Biochemist: What is the starting design, and how does it sit on its target?

Structural biologist: It is a nanobody against bacterial small ribosomal subunit protein uS19. All structures and binding effects here are computed, and none comes from experiment.

The target sequence is MSDTKTNKGFVEERLLGRILEMNRKGEKKLVKTWSRRSYVVEEMVGHTIAIHNGKTHVPVYISKAMVGHRLGEFALTRNFHGHTVPTARTSALR

The starting nanobody is DVQLQASGGGSVQAGGSLRLSCVASQNIFSKFTMGWYRQVPGSQRERVALIWRGIIEYAGSVEGRFTISRDNAKNSIYLQMNNLKPEDSAVYYCRAIRRFLYWGQGTQVTVSS

Predicted structure:
């Protein structure tokens, strides 16, 4: 059996469930989450997820290149020029 | 922790069929999101099919040709692949998620024209 940490990533059950329901319905509503530690999975691609950064929820569009990274990597907490493509609406939502 | 063992891959001519199986080391069960993914060298893994509770979804490229099913008593999911095409050639992986994401070992599917 492989090491549990080698092939294992956390994905919050409620977040994934909400994404799966929207995919079934063909919906792309904004999803708020506090789960910075959840990994991005392919089912999330094309959704906008508002990720809490300790102060506010930052809307982040999920692209295919983000799969395998944690959601928290894309919410601006220390370096707003990191892996995210800033959306014009991030500031407006504050 | 969940261990997943995928099997049933092989070589087949275009138009043929294969059935993949994925057996879990423990009850994988009504609350898990289960799925089949595939990867061609040089590309990211892509979703083929998933099953979550009563919801089943397919990639558009396989809809109507592939069928995912679940047998909770055998801790297994299956992928029946019909009318196979060369573009279906890939390593196929099963995946389980509830709170943690688990991947199985891949099984190779090769479709020749």
């Amino acid at each position: 059996m492989s090491d549990t940490k080698t092939n294992k990533g956390f994905v919050e059950e409620r977040l994934l469930g909400r994404i799966l329901e929207m995919n079934r319905k063909g919906e792309k509503k904004l999803v708020k989450t506090w789960s910075r530690r959840s990994y991005v999975v392919e089912e999330m691609v094309g959704h906008t997820i508002a990720i809490h950064n300790g102060k506010t929820h930052v809307p982040v569009y999920i692209s295919k290149a983000m799969v395998g990274h944690r959601l928290g990597e894309f919410a601006l907490t220390r370096n707003f020029h990191g892996h995210t493509v800033p959306t014009a609406r991030t500031s407006a939502l504050r | 922790d969940v261990q997943l063992q995928a099997s049933g891959g092989g070589s087949v001519q275009a138009g043929g069929s294969l059935r993949l199986s994925c057996v879990a080391s423990q009850n994988i069960f009504s609350k898990f999101t289960m799925g089949w993914y595939r990867q061609v060298p040089g590309s990211q893994r892509e979703r083929v099919a998933l099953i979550w509770r009563g919801i089943i979804e397919y990639a558009g490229s396989v809809e109507g040709r592939f069928t995912i099913s679940r047998d909770n008593a055998k801790n297994s999911i299956y992928l029946q692949m019909n009318n196979l095409k060369p573009e279906d050639s890939a390593v196929y992986y099963c995946r389980a998620i509830r709170r943690f994401l688990y991947w199985g070992q891949g099984t190779q599917v090769t479709v020749s024209s």

Numbering runs sequentially along each chain, without an antibody scheme. In CDR3, the binder's R99 and L101 form backbone hydrogen bonds with target V11 and G9. Binder F100 rests on target F10, I97 meets target V11 and L16, and R95 and R98 form salt bridges with target E43 and E13. Binder T33 in CDR1, with W52 and I55 in CDR2, covers the target helix around L20 and R24. Binder Y37, R47 and L50 face target E42 and E43.

Biochemist: The first candidate is I97F/R99V, both in CDR3. How does it fare?

Structural biologist: It is predicted to be deleterious, and no reliable pose emerges. An aromatic ring may crowd the space I97 fills against target V11 and L16, or branched valine may disturb the backbone pairing at 99. The effects cannot be separated.

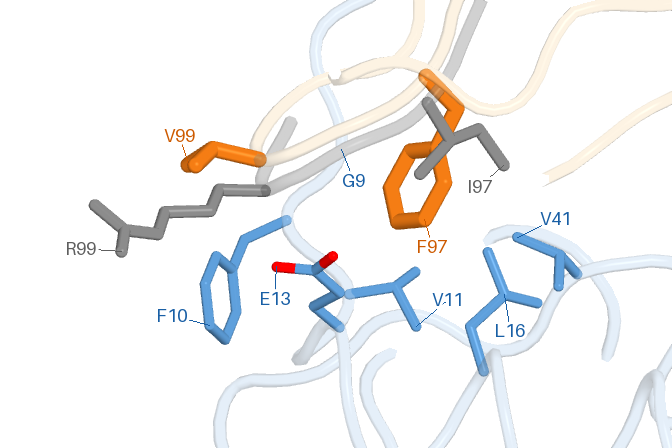
I97F/R99V near target V11, E13 and L16, with old side chains gray, new ones orange and target residues blue. Throughout, dashed lines are the polar contacts of just the one model drawn; some don't hold up in repeat predictions, and the text doesn't count them.

Biochemist: What about I97R/L101T/Y102D in the same loop?

Structural biologist: That is computed to be unfavorable, with the placement again uncertain. It puts a charge against hydrophobic target V11 and L16 and makes the side chain beside target G9 more polar. Either could hurt, as could the new acid at 102, where tyrosine had no steady contact.

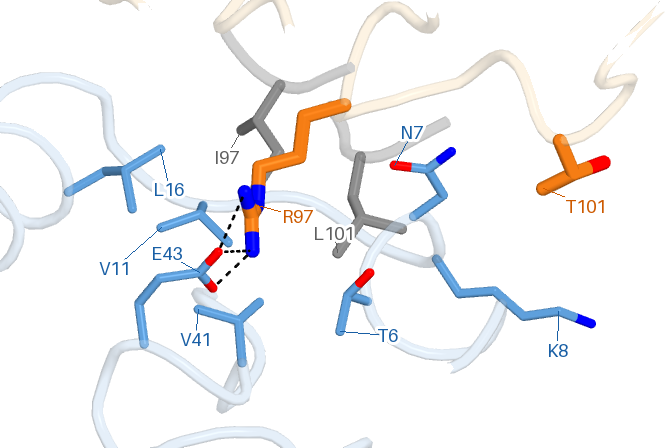
I97R and L101T near target K8, V11, L16 and V41.

Biochemist: And G54D/R99G, in CDR2 and CDR3?

Structural biologist: The pair is predicted to be beneficial and becomes the running best. Binder G54 had no steady partner, whereas D54 forms a salt bridge with target R24. G99 keeps the hydrogen bond to target V11, which needs only backbone atoms. Binder T33 also shifts from target L20 to L16. Neither edit can claim the gain alone.

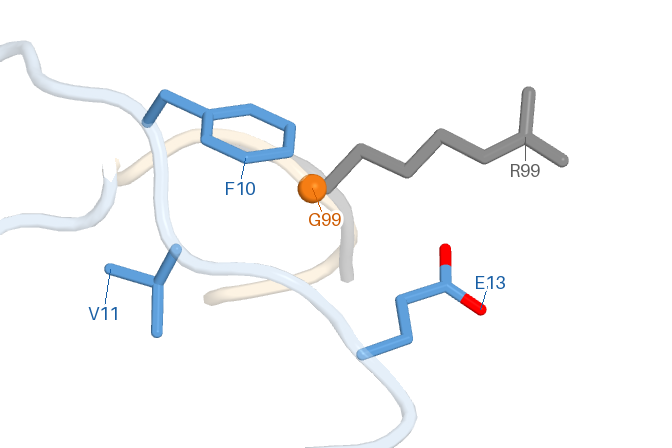
R99G beside target F10, V11 and E13.

Biochemist: What does D54E do to that design?

Structural biologist: It is computed to be unfavorable. Glutamate keeps the charge but loses the salt bridge to target R24 and finds no lasting replacement. Its extra methylene probably positions the carboxylate less well, so D54 stays.

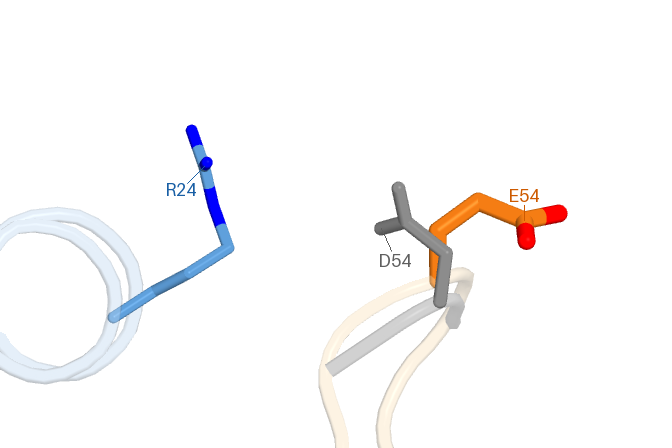
D54E with target R24.

Biochemist: Back in CDR3, how about L101E?

Structural biologist: The edit is predicted to be strongly deleterious, and the complex can no longer be placed with confidence. In the running best, leucine lies against target V11 while its backbone bonds to target G9. A carboxylate there would probably give up water without gaining a compensating partner.

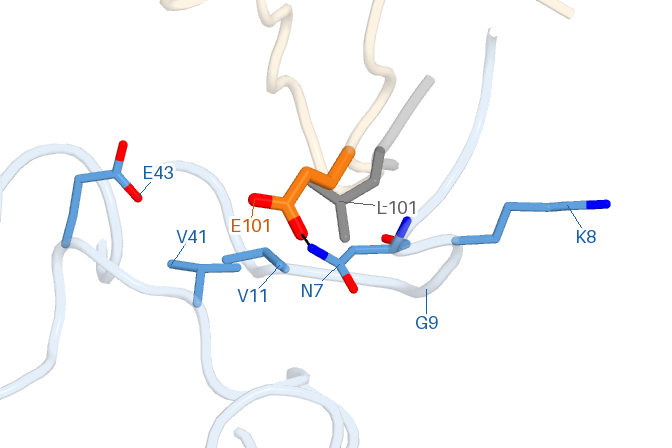
L101E near target G9, V11, V41 and E43.

Biochemist: And L101I?

Structural biologist: This is computed to be strongly favorable, giving a new running best. Isoleucine retains the backbone bond to target G9 and nestles against both G9 and V11, although binder I97 loses touch with V11. Branching close to the backbone favors extended conformations, which may suit this strand-like pairing.

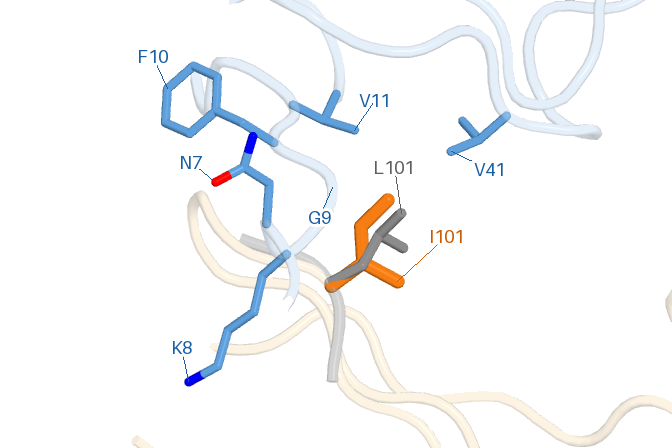
L101I beside target G9, V11 and V41.

Biochemist: What happens with I55T in CDR2?

Structural biologist: It is predicted to be neutral, so I55 is retained. Isoleucine spans target L20, E21 and R24, while the smaller threonine reaches only R24. Binder T33 picks up L20 and W52 picks up E21, so neighbors may be compensating, though they lose other contacts.

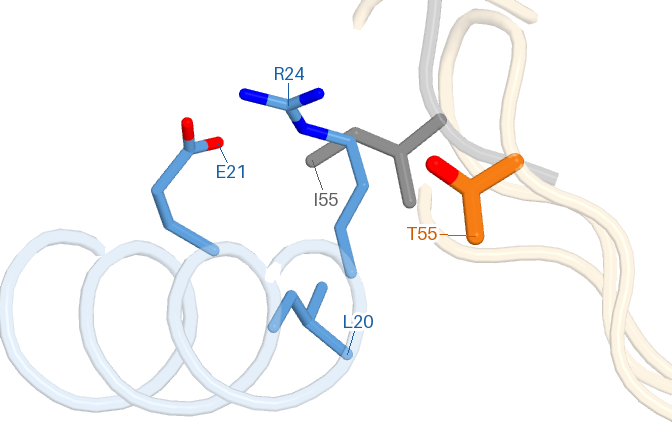
I55T beside target L20, E21 and R24.

Biochemist: The next candidate is T33S/R95V/F100Y, across CDR1 and CDR3.

Structural biologist: That combination is computed to be highly unfavorable and yields no dependable pose. Valine cannot replace R95's salt bridge to target E43, serine offers target L16 less surface, and tyrosine adds a hydroxyl to the ring lying against target K8 and F10. The lost charge pair is a plausible cause, but it is not isolated.

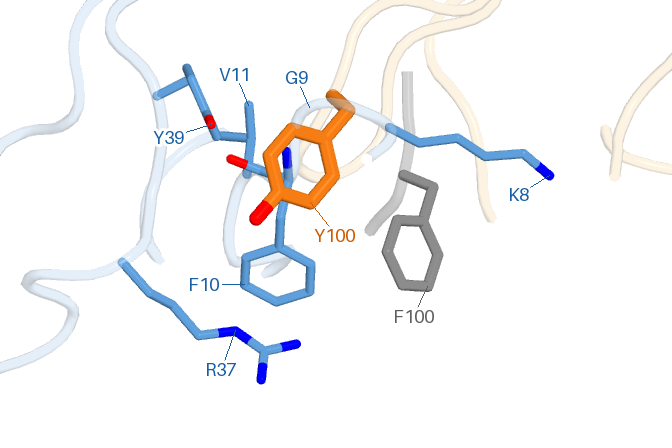
F100Y near target K8, F10 and Y39, with the variant laid onto the earlier design's pose.

Biochemist: What about T33A/W52H, in CDR1 and CDR2?

Structural biologist: The prediction is deleterious. Threonine sat against target L16, but alanine only grazes L16 and L20. Histidine keeps tryptophan's contact with target L20 and loses G17, while binder I55 lets go of target E21. The smaller side chains seem to cover the helix less well.

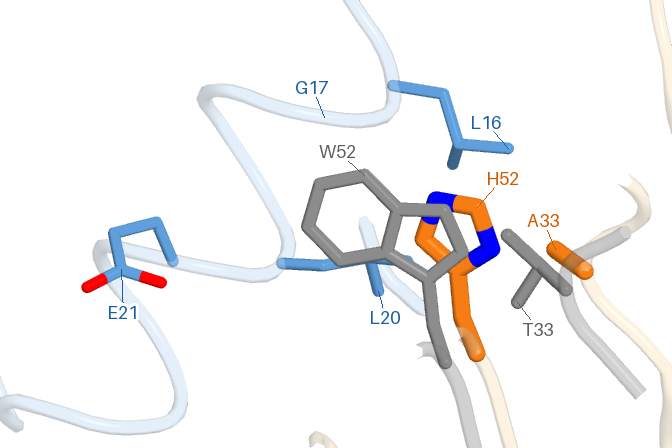
W52H and T33A beside target L16, G17, L20 and E21.

Biochemist: And the same edits with another in CDR2, T33A/W52H/R53G?

Structural biologist: Together they are predicted to be beneficial, and all three enter the running best. A33 still makes only glancing contacts, but H52 now meets target N23 as well as L20, and binder I97 reaches target V11 and V41. Hydrogen bonds from binder Y37 to target E43 and from R47 to target E42 are lost.

R53G is the only difference from the previous candidate, so it accounts for the reversal in this background. Yet neither arginine nor glycine at 53 holds onto the target. Glycine may let CDR2 settle differently.

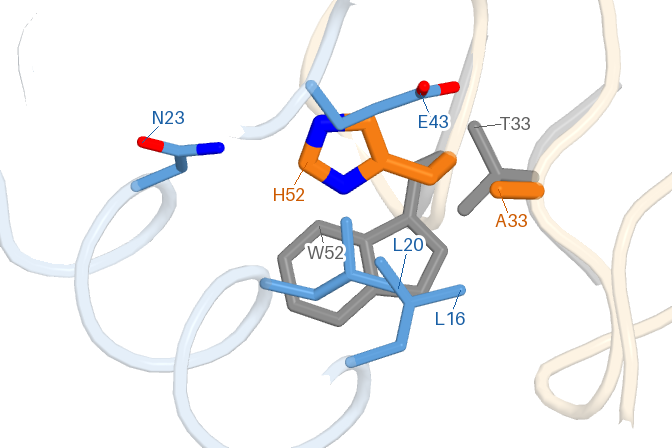
W52H and T33A near target L16, L20, N23 and E43, with the old binder laid onto the new pose.

Biochemist: How does H52Q compare?

Structural biologist: It is computed to be unfavorable. Glutamine still touches target L20 and adds a hydrogen bond to its backbone, but loses N23. Farther away, the salt bridge between binder R98 and target E13 disappears. The new bond apparently does not repay those losses, and H52 stays.

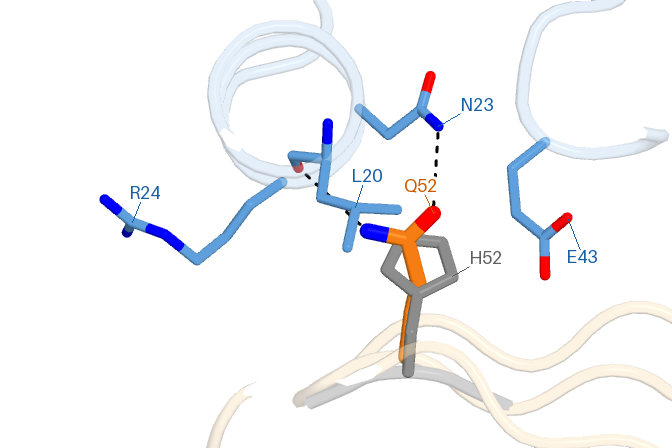
H52Q near target L20, N23 and R24.

Biochemist: Then H52Y/I101G, in CDR2 and CDR3?

Structural biologist: The pair is predicted to be severely deleterious, leaving the pose unresolved. By now I101 bonds through its backbone to target K8 and G9 and fits against G9, V11 and V41. Glycine removes that side chain and probably loosens the backbone. Tyrosine might also fit poorly by target L20 and N23.

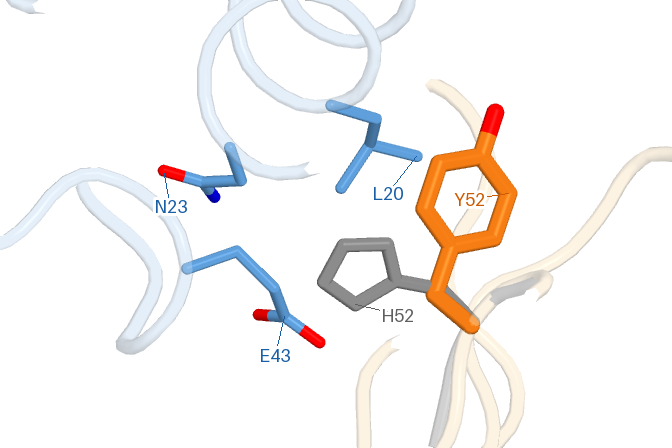
H52Y near target L20, N23 and E43, with the variant laid onto the earlier design's pose.

Biochemist: What does A33I/F100I do, in CDR1 and CDR3?

Structural biologist: It is computed to be strongly unfavorable, and the binder shifts. I33 meets target L16 and L20 more fully than alanine did. However, F100 lay against target K5, K8 and F10, whereas I100 merely brushes G9 and F10. Binder I97 and I101 both lose target V41. Losing the ring may outweigh the fuller packing at 33, or I33 may itself displace the binder.

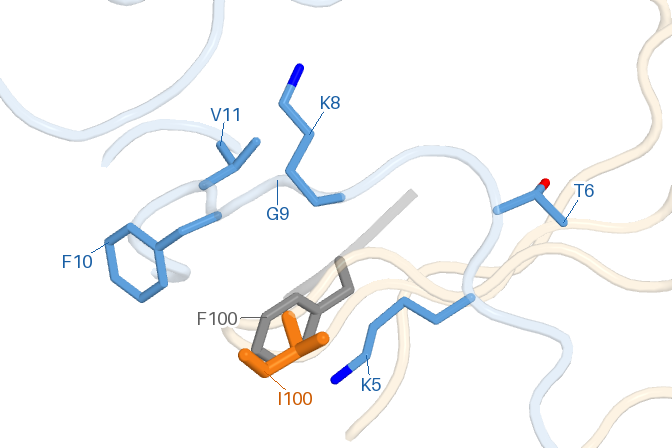
F100I near target K5, K8, G9 and F10.

Biochemist: And R98I/F100I, both in CDR3?

Structural biologist: This too is predicted to be strongly deleterious, with a shifted pose. I98 has no steady partner in place of arginine's salt bridge to target E13, and I100 keeps only target K8. Binder R47 gains a salt bridge to target E43, apparently too little to offset the weakened CDR3 contacts.

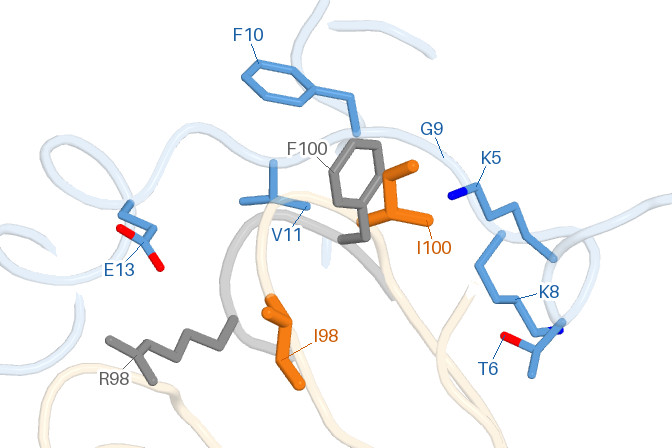
F100I and R98I near target K5, K8, F10 and E13.

Biochemist: How about A33Y/L50N/F100W, with an edit in each CDR?

Structural biologist: The computed effect is highly unfavorable, and the pose moves again. Y33 contacts target L16 and L20 and hydrogen-bonds to E43. But N50 scarcely reaches target E43, where leucine lay against both E42 and E43. W100 meets target G9 and F10 while giving up K5 and K8, and binder I97 and I101 lose target V41. The larger rings may add local contacts at the expense of the overall fit.

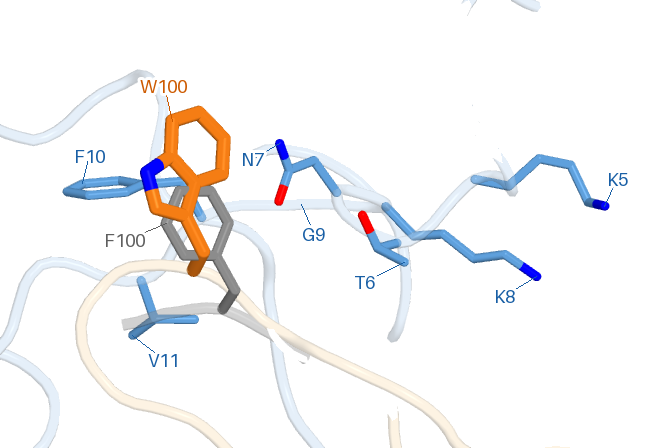
F100W near target K5, K8, G9 and F10.

Biochemist: What about R98N/G99A in CDR3?

Structural biologist: It is predicted to be markedly deleterious, and no trustworthy pose is found. Asparagine is shorter and uncharged, so it cannot reproduce the salt bridge to target E13. Alanine could in principle keep the backbone bond to target V11, as arginine once did, but its own effect is unknown.

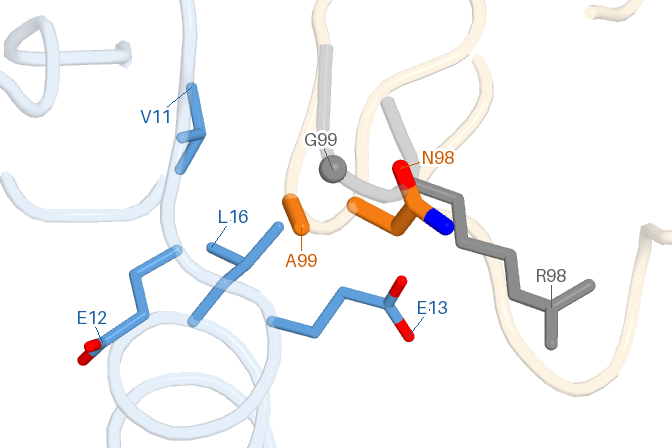
G99A and R98N near target V11, E13 and L16, with the variant laid onto the earlier design's pose.

Biochemist: What if I101L restores the original residue?

Structural biologist: That is computed to be strongly unfavorable. Leucine keeps the backbone bond to target G9 and touches G9 and V41, but loses the bond to K8 and the contact with V11. These residues are isomers, so the preference, now seen in both directions, points to shape.

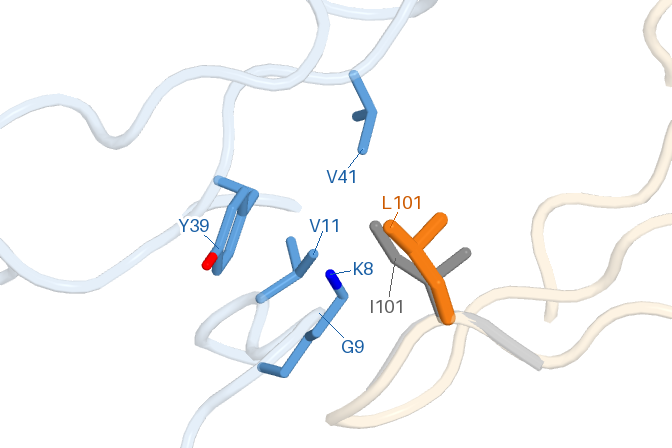
I101L beside target K8, G9, V11 and V41.

Biochemist: And I97H/F100M, also in CDR3?

Structural biologist: A large deleterious effect is predicted, with no convincing placement. Histidine brings a polar ring to hydrophobic target V11, L16 and V41, while methionine replaces the flat ring against target K5, K8 and F10 with a flexible chain. Either could be responsible.

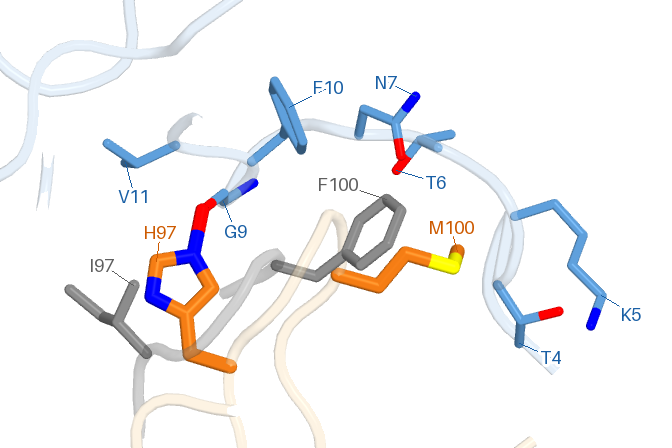
F100M and I97H near target K5, G9, F10 and V11.

Biochemist: Which design comes out best overall?

Structural biologist: The one carrying T33A/W52H/R53G/G54D/R99G/L101I. Its predicted binding is far better than the starting design's, and its interface is modelled with confidence.

Its sequence is DVQLQASGGGSVQAGGSLRLSCVASQNIFSKFAMGWYRQVPGSQRERVALIHGDIIEYAGSVEGRFTISRDNAKNSIYLQMNNLKPEDSAVYYCRAIRGFIYWGQGTQVTVSS

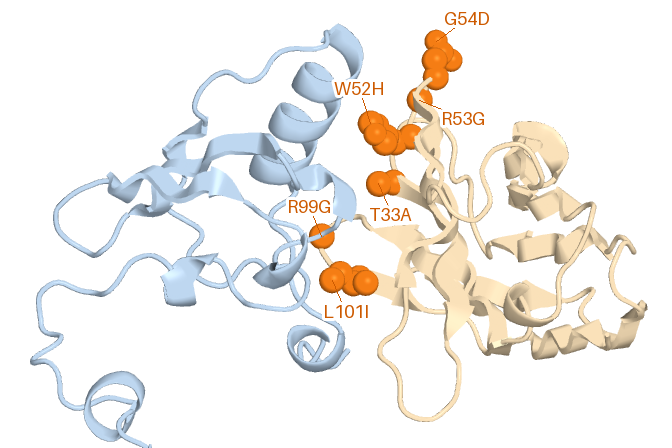
The final complex, with the target pale blue, the binder pale orange and side chains that differ from the start as orange spheres.

Biochemist: So what does this target want from a binder?

Structural biologist: The predictions favor a CDR3 that pairs its backbone with target K8, G9 and V11. The clearest preference is isoleucine at binder 101, against target V11 and V41, where leucine and glutamate fare much worse. Around it, they favor aliphatic I97 against target V11, L16 and V41, aromatic F100 against target K5, K8 and F10, and R95 and R98 opposite target E43 and E13. Those residues were only changed in combinations, so their individual importance is less certain.

In CDR2, the predictions favor L50 beside target E42 and E43, and histidine over glutamine at 52 against target L20 and N23. Small A33 and H52 are favored when accompanied by G53, and position 55 tolerates threonine. Aspartate is preferred to glutamate at 54, although its salt bridge is not a steady feature of the final interface.

They argue against placing charge on the hydrophobic patch, removing the CDR3 arginines that form salt bridges, and adding bulk that gains local contacts while CDR3 slips away from target V41.